User: The target is a C-type lectin domain-containing protein from Scleropages formosus, possibly just one domain of it: MTLMLFLFDSWNPCFKFLHLYLPADLCGPCPWGWQRLNSKCYYISKHGKLHWDDSKQYCSKHRAHLVIINSEEEKNFINKHIASDYWIGLYREAWMRAWTWVDNTPLGENRFWQKGQPGNLYYYSKECVISNAAGWKKESCYSHNFWVCETEALIF

The starting binder is a nanobody: QVQLVESGGGLVQTGDSLRLSCAASGRTFGIRAMGWFRQAPGKERELVAAISLSQGNTYYADFAKGRFTISRDNAKNMLYLRMSSLKPEDTAVYYCAAAEDSYTSDGYKEIFYWGQGTQVTVSS

Predicted starting complex, target first:
Amino acid sequence: MTLMLFLFDSWNPCFKFLHLYLPADLCGPCPWGWQRLNSKCYYISKHGKLHWDDSKQYCSKHRAHLVIINSEEEKNFINKHIASDYWIGLYREAWMRAWTWVDNTPLGENRFWQKGQPGNLYYYSKECVISNAAGWKKESCYSHNFWVCETEALIF
Amino acid sequence: QVQLVESGGGLVQTGDSLRLSCAASGRTFGIRAMGWFRQAPGKERELVAAISLSQGNTYYADFAKGRFTISRDNAKNMLYLRMSSLKPEDTAVYYCAAAEDSYTSDGYKEIFYWGQGTQVTVSS
């Protein structure tokens, strides 16, 4: 029986460990210490602060990425678990004008900027984005902040 | 250490074209963006065009749109600026620039590299 758990079924990530076909809303638990919303898992850092690039690499080492906030529901969920500023996966490369998510997609219509943000851009430097209860704020990528990672939930 | 060397500047007539080249050498693997800047006498240095090495997307200043094209050759570590329909107001020193993400034991920092510049002069 244990050997059968390594024979993946590729129909749905939530079903890949079993021959049973379960509804997607029965996705398994997130990794230990991660928070679940719908089919996604979030790591919300509690200890230490990192630069944006180090935060991005932390998420990658855990088979995740810095959070991509696509809805108010997602933003509100994360904010219930952290009161401090946290890095999200939004950045603007040096000398560019466009904001980009870490999955290489452009910033879409779901935007949660704080009042007056992002304001005047400092085009010489890469700029990154923190989030908090007030919404998004641009920040130097070299500042130290908490961070949030995101990945897909698994089903067992 | 990244070194940038520009070439291709010179004296041209209004309406002419030029191609500027920038050879990048040294430890280039941390370069995340490259660009062309210009500085006319008595003016601040201004961005002309830039390219993201991670995504390949580009930016052009308003005065450059439709006339200038930035491109790169990754195999040769070359950055180009093709300038067409040149005007006297394009007269400036043109600089190649690169932005690097540098990771040290003291942490992360962004480093900027600049070439020495190449003069472009557009006569009436």

Where do they meet?

Expert: Mostly on target loops, including Glu93 to Arg97, Tyr124 to Lys126, His51 and Tyr142, with Asp53 and Asp54 in a helix. Nanobody framework and CDR residues surround the target's Trp95. Numbering is sequential along each chain, not by an antibody scheme. All structures and binding effects here are computed estimates that experiments would have to confirm.

User: Each candidate edits the nanobody and is compared with the incumbent, the best design so far. What does Tyr108→Phe do?

Expert: Predicted binding is essentially unchanged, so the starting design stays. This CDR3 ring rests against the target's His51, Asp53 and Tyr142 with or without its hydroxyl, which seems dispensable here.

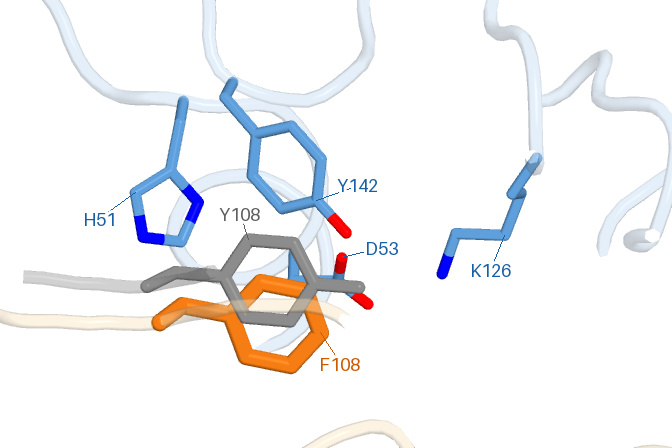
Tyr108→Phe beside His51, Asp53 and Tyr142, with the old side chain gray, the new one orange and target residues blue. In every panel, a dashed line is a polar contact in that particular model; the text goes by what most predictions agree on, which may be fewer bonds.

User: And Phe112→His, also in CDR3?

Expert: Predicted affinity is higher, and this candidate becomes the incumbent. Phenylalanine touches only the target's Trp95. Histidine keeps that contact and adds packing and a hydrogen bond with Tyr124, probably because its ring offers polar nitrogens as well as a flat face. Elsewhere, nanobody Ser54 and Tyr103 gain hydrogen bonds to the target's Tyr91 and Asp54, respectively.

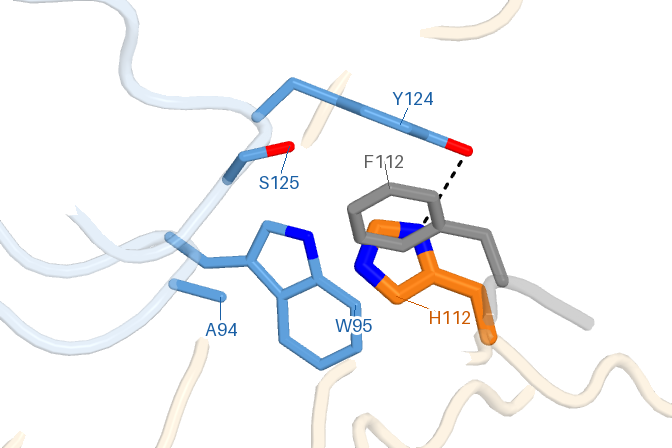
Phe112→His with the target's Trp95 and Tyr124.

User: What about Tyr108→Leu?

Expert: Predicted affinity holds about level, and the incumbent stays. Leucine still meets the target's His51 and Tyr142 but loses Asp53, to which the incumbent's tyrosine hydrogen-bonds. Nanobody Ser54 also loses its bond to Tyr91. A nonaromatic hydrophobic side chain apparently suffices.

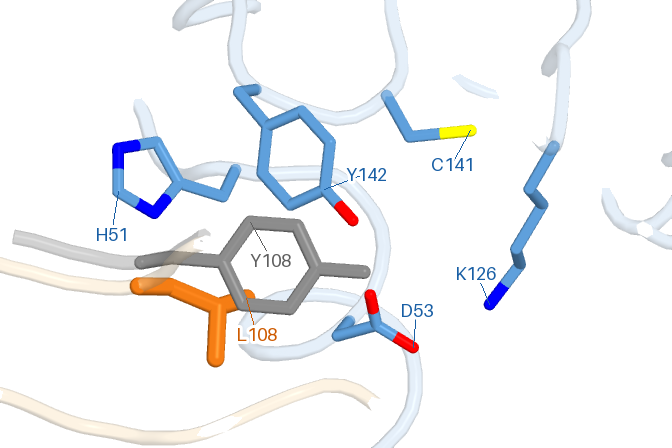
Tyr108→Leu near the target's His51, Asp53 and Tyr142.

User: How does Ala50→Val fare in CDR2?

Expert: It brings a large predicted loss and is dropped. Alanine's methyl lies against the target's Trp95, whereas the valine version yields no reliable bound structure. The likely problem is too little room for a branched side chain.

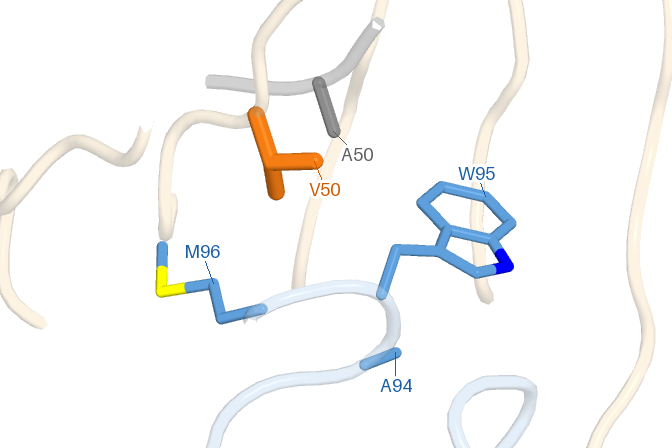
Ala50→Val beside the target's Ala94, Trp95 and Met96.

User: And Ala99→Ile in CDR3?

Expert: This is predicted to impair binding severely, so alanine stays. Ala99 also lines the space holding the target's Trp95, and with isoleucine the complex cannot be modelled with confidence. The extra bulk may crowd out the tryptophan.

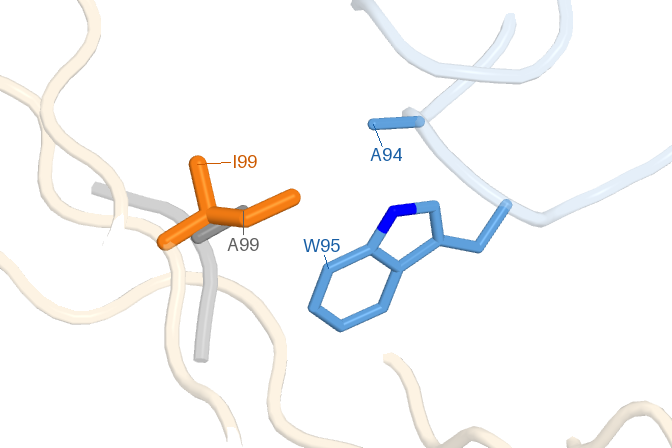
Ala99→Ile with the target's Ala94 and Trp95.

User: What happens with Ala33→Tyr in CDR1?

Expert: Predicted affinity is much lower, and the edit is discarded. Alanine contacts the target's Glu93 and Trp95, but no convincing binding arrangement emerges for tyrosine. Its long, rigid ring probably cannot fit against this loop.

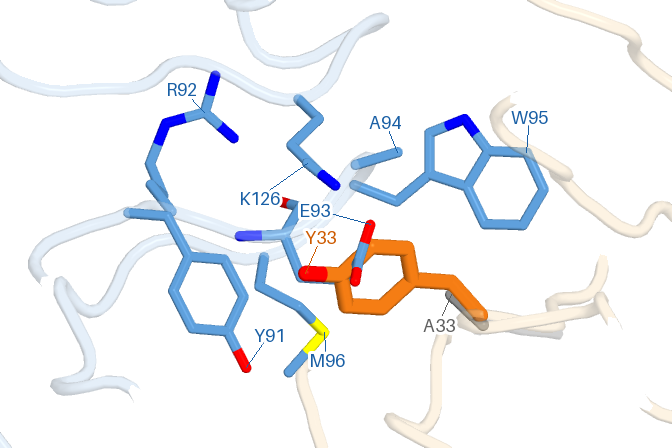
Ala33→Tyr, overlaid on the incumbent's pose, near the target's Glu93 and Trp95.

User: What about Gly35→Ser, in the same CDR?

Expert: The edit is computed to be unfavorable and is not kept. Glycine only grazes the target's Trp95, while serine presses against it. Nanobody Tyr108 trades its hydrogen bond to Asp53 for a backbone bond to the target's His51, and nanobody Glu110 gains packing with Lys126. Added contact need not help: a hydroxyl may be poorly accommodated beside the tryptophan.

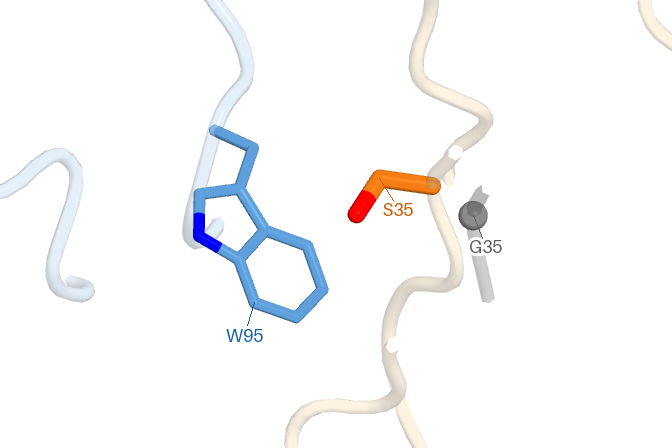
Gly35→Ser next to the target's Trp95.

User: And Tyr103→Ser in CDR3?

Expert: Predicted binding is about the same, leaving the incumbent in place. Tyrosine touches and hydrogen-bonds to the target's Asp54, while serine makes no lasting contact. That interaction seems to contribute little.

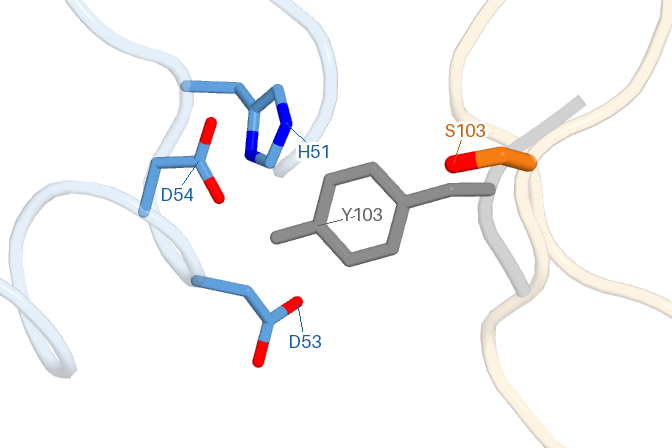
Tyr103→Ser near the target's His51, Asp53 and Asp54.

User: What does Asp101→Tyr do in that loop?

Expert: Predicted binding is sharply reduced, so aspartate stays. It forms a salt bridge with the target's Lys126, despite lying near the like-charged Asp53. Tyrosine merely leans on Lys126, and nanobody Ser52 picks up contact with the target's Met96. The salt bridge seems to outweigh any repulsion, though tyrosine's bulk could also hurt.

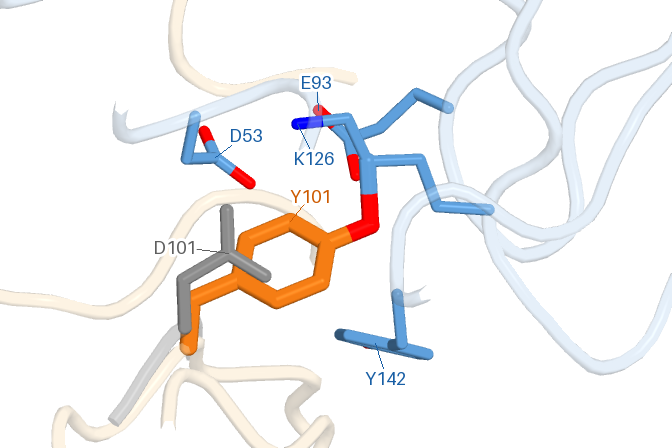
Asp101→Tyr with the target's Asp53, Lys126 and Tyr142.

User: How about Met34→Tyr in CDR1?

Expert: There is no clear predicted gain or loss, and methionine stays. Either residue only brushes the target's Trp95, suggesting that this side chain points away from the interface. Nanobody Gln55 loses contact with the target's Asn104 at no evident cost.

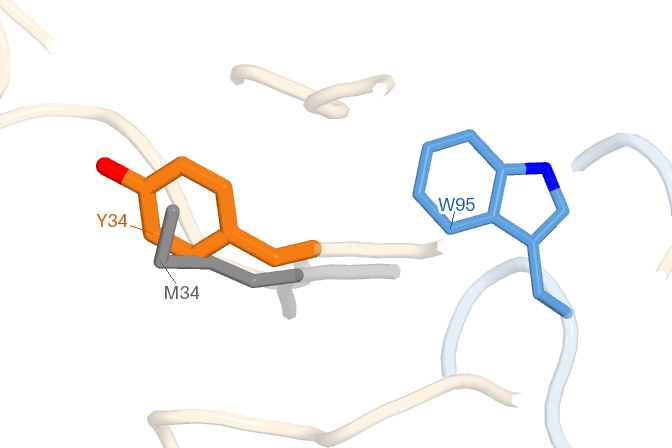
Met34→Tyr near the target's Trp95.

User: And Glu110→Ala in CDR3?

Expert: Predicted affinity is lower, so the incumbent stands. Glutamate lies against the target's Ser125 and Tyr142 and hydrogen-bonds to the Lys126 backbone. Alanine keeps only a backbone hydrogen bond to Tyr142. Nanobody Tyr103 and Tyr108 also lose their hydrogen bonds, and Ala33 its contact with the target's Glu93. The long polar side chain plausibly helps seat CDR3.

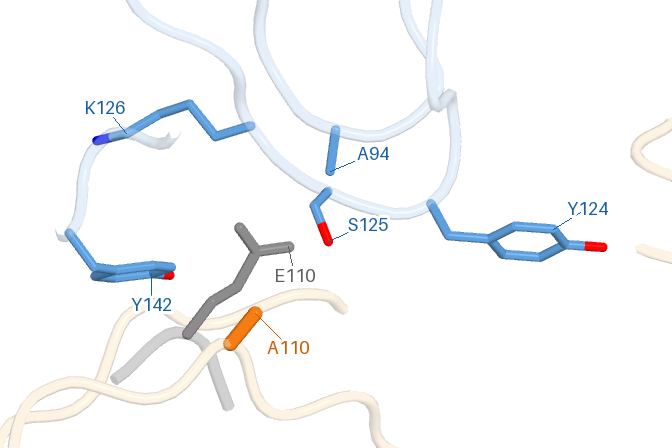
Glu110→Ala beside the target's Ser125, Lys126 and Tyr142.

User: What about Ala50→Leu?

Expert: It is computed to be strongly unfavorable and is set aside. As with valine, alanine's contact with the target's Trp95 gives way to a complex with no dependable structure. Since leucine branches farther from the backbone, size looks like the shared problem.

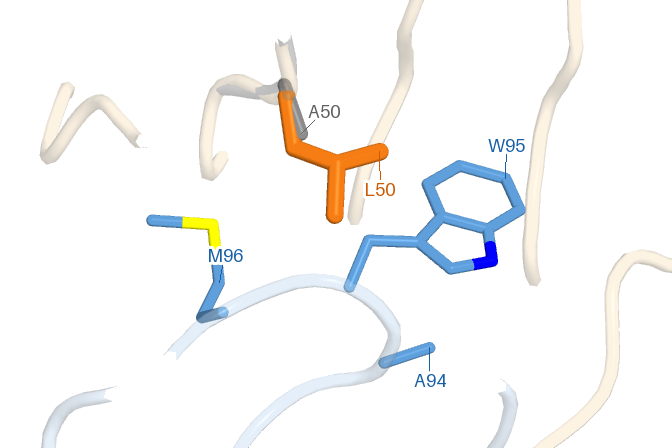
Ala50→Leu, overlaid on the incumbent's pose, by the target's Ala94, Trp95 and Met96.

User: And Tyr103→Arg?

Expert: Predicted binding is roughly unchanged, so tyrosine stays. Arginine replaces the hydrogen bond to the target's Asp54 with a salt bridge. Nanobody Tyr108 gains contact with Asp54 but loses its bond to Asp53, and nanobody Ser54 loses its bond to Tyr91. Together with the serine result, this suggests a tolerant position, perhaps exposed to water.

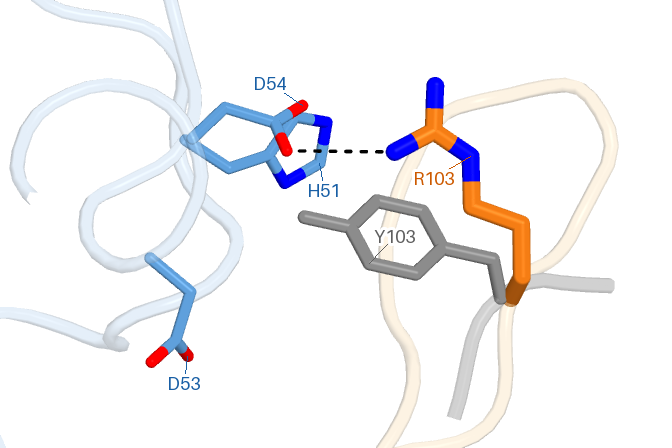
Tyr103→Arg with the target's Asp53 and Asp54.

User: What does Tyr59→Arg do in CDR2?

Expert: The result is a large predicted loss, and the edit is dropped. Tyrosine lies along the target's Met96 and Arg97 and hydrogen-bonds to the latter. With arginine, the binder's placement is uncertain. Losing the ring and putting a positive charge beside Arg97 could both contribute.

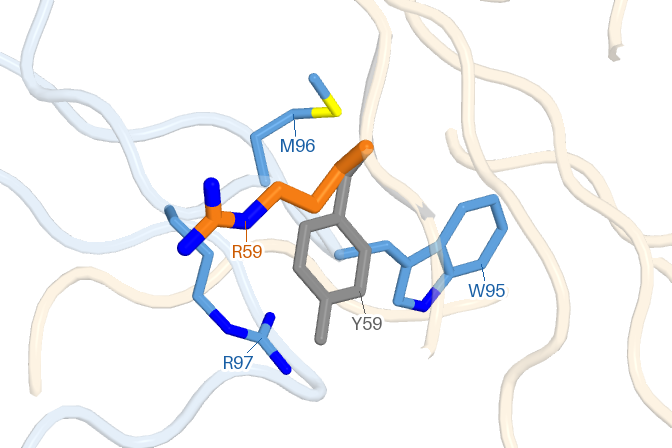
Tyr59→Arg, overlaid on the incumbent's pose, near the target's Met96 and Arg97.

User: And Ala33→Val?

Expert: This is predicted to improve binding, making it the new incumbent. Valine touches the same target residues as alanine, Glu93 and Trp95, and nanobody Ser54 loses its bond to Tyr91, so the contacts alone do not explain the gain. Valine may fill a small gap that tyrosine overfills.

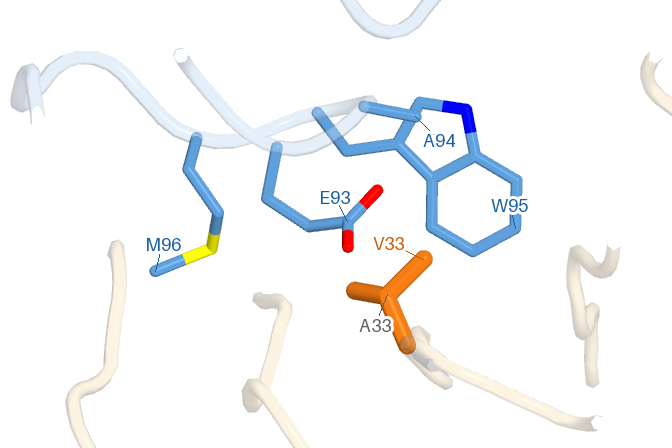
Ala33→Val beside the target's Glu93 and Trp95.

User: Which design is best overall?

Expert: The one carrying Ala33→Val + Phe112→His, with a confidently modelled interface and much higher predicted affinity than the start: QVQLVESGGGLVQTGDSLRLSCAASGRTFGIRVMGWFRQAPGKERELVAAISLSQGNTYYADFAKGRFTISRDNAKNMLYLRMSSLKPEDTAVYYCAAAEDSYTSDGYKEIHYWGQGTQVTVSS

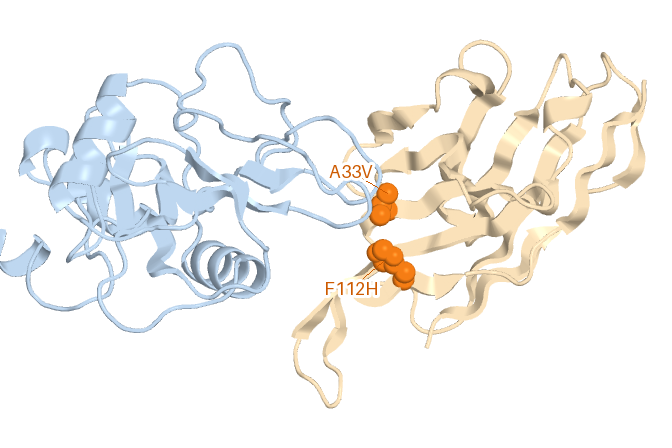
The final complex, with the target pale blue, the nanobody pale orange and side chains differing from the start as orange spheres.

User: What does this target want from a binder?

Expert: The predictions favor a close-fitting, largely hydrophobic pocket for the target's Trp95. On the nanobody, that means keeping Gly35, Ala50 and Ala99 small, with valine at 33 and a histidine at 112 that also hydrogen-bonds to the target's Tyr124 backbone. Nanobody Phe37, Leu47 and Ala97 complete the pocket but are untested.

Around it, they favor nanobody Asp101 pairing with the target's Lys126, Glu110 hydrogen-bonding to Ser125 and the Lys126 backbone, and Tyr59 against Arg97. The salt bridge from nanobody Arg32 to the target's Glu93 is present in both the starting and final designs, though also untested. Binder position 108 accepts the hydrophobic residues tried, and 34 and 103 appear permissive.

They argue against enlarging binder positions 35, 50 or 99, placing a large ring at 33, removing the acids at 101 or 110, and putting arginine at 59.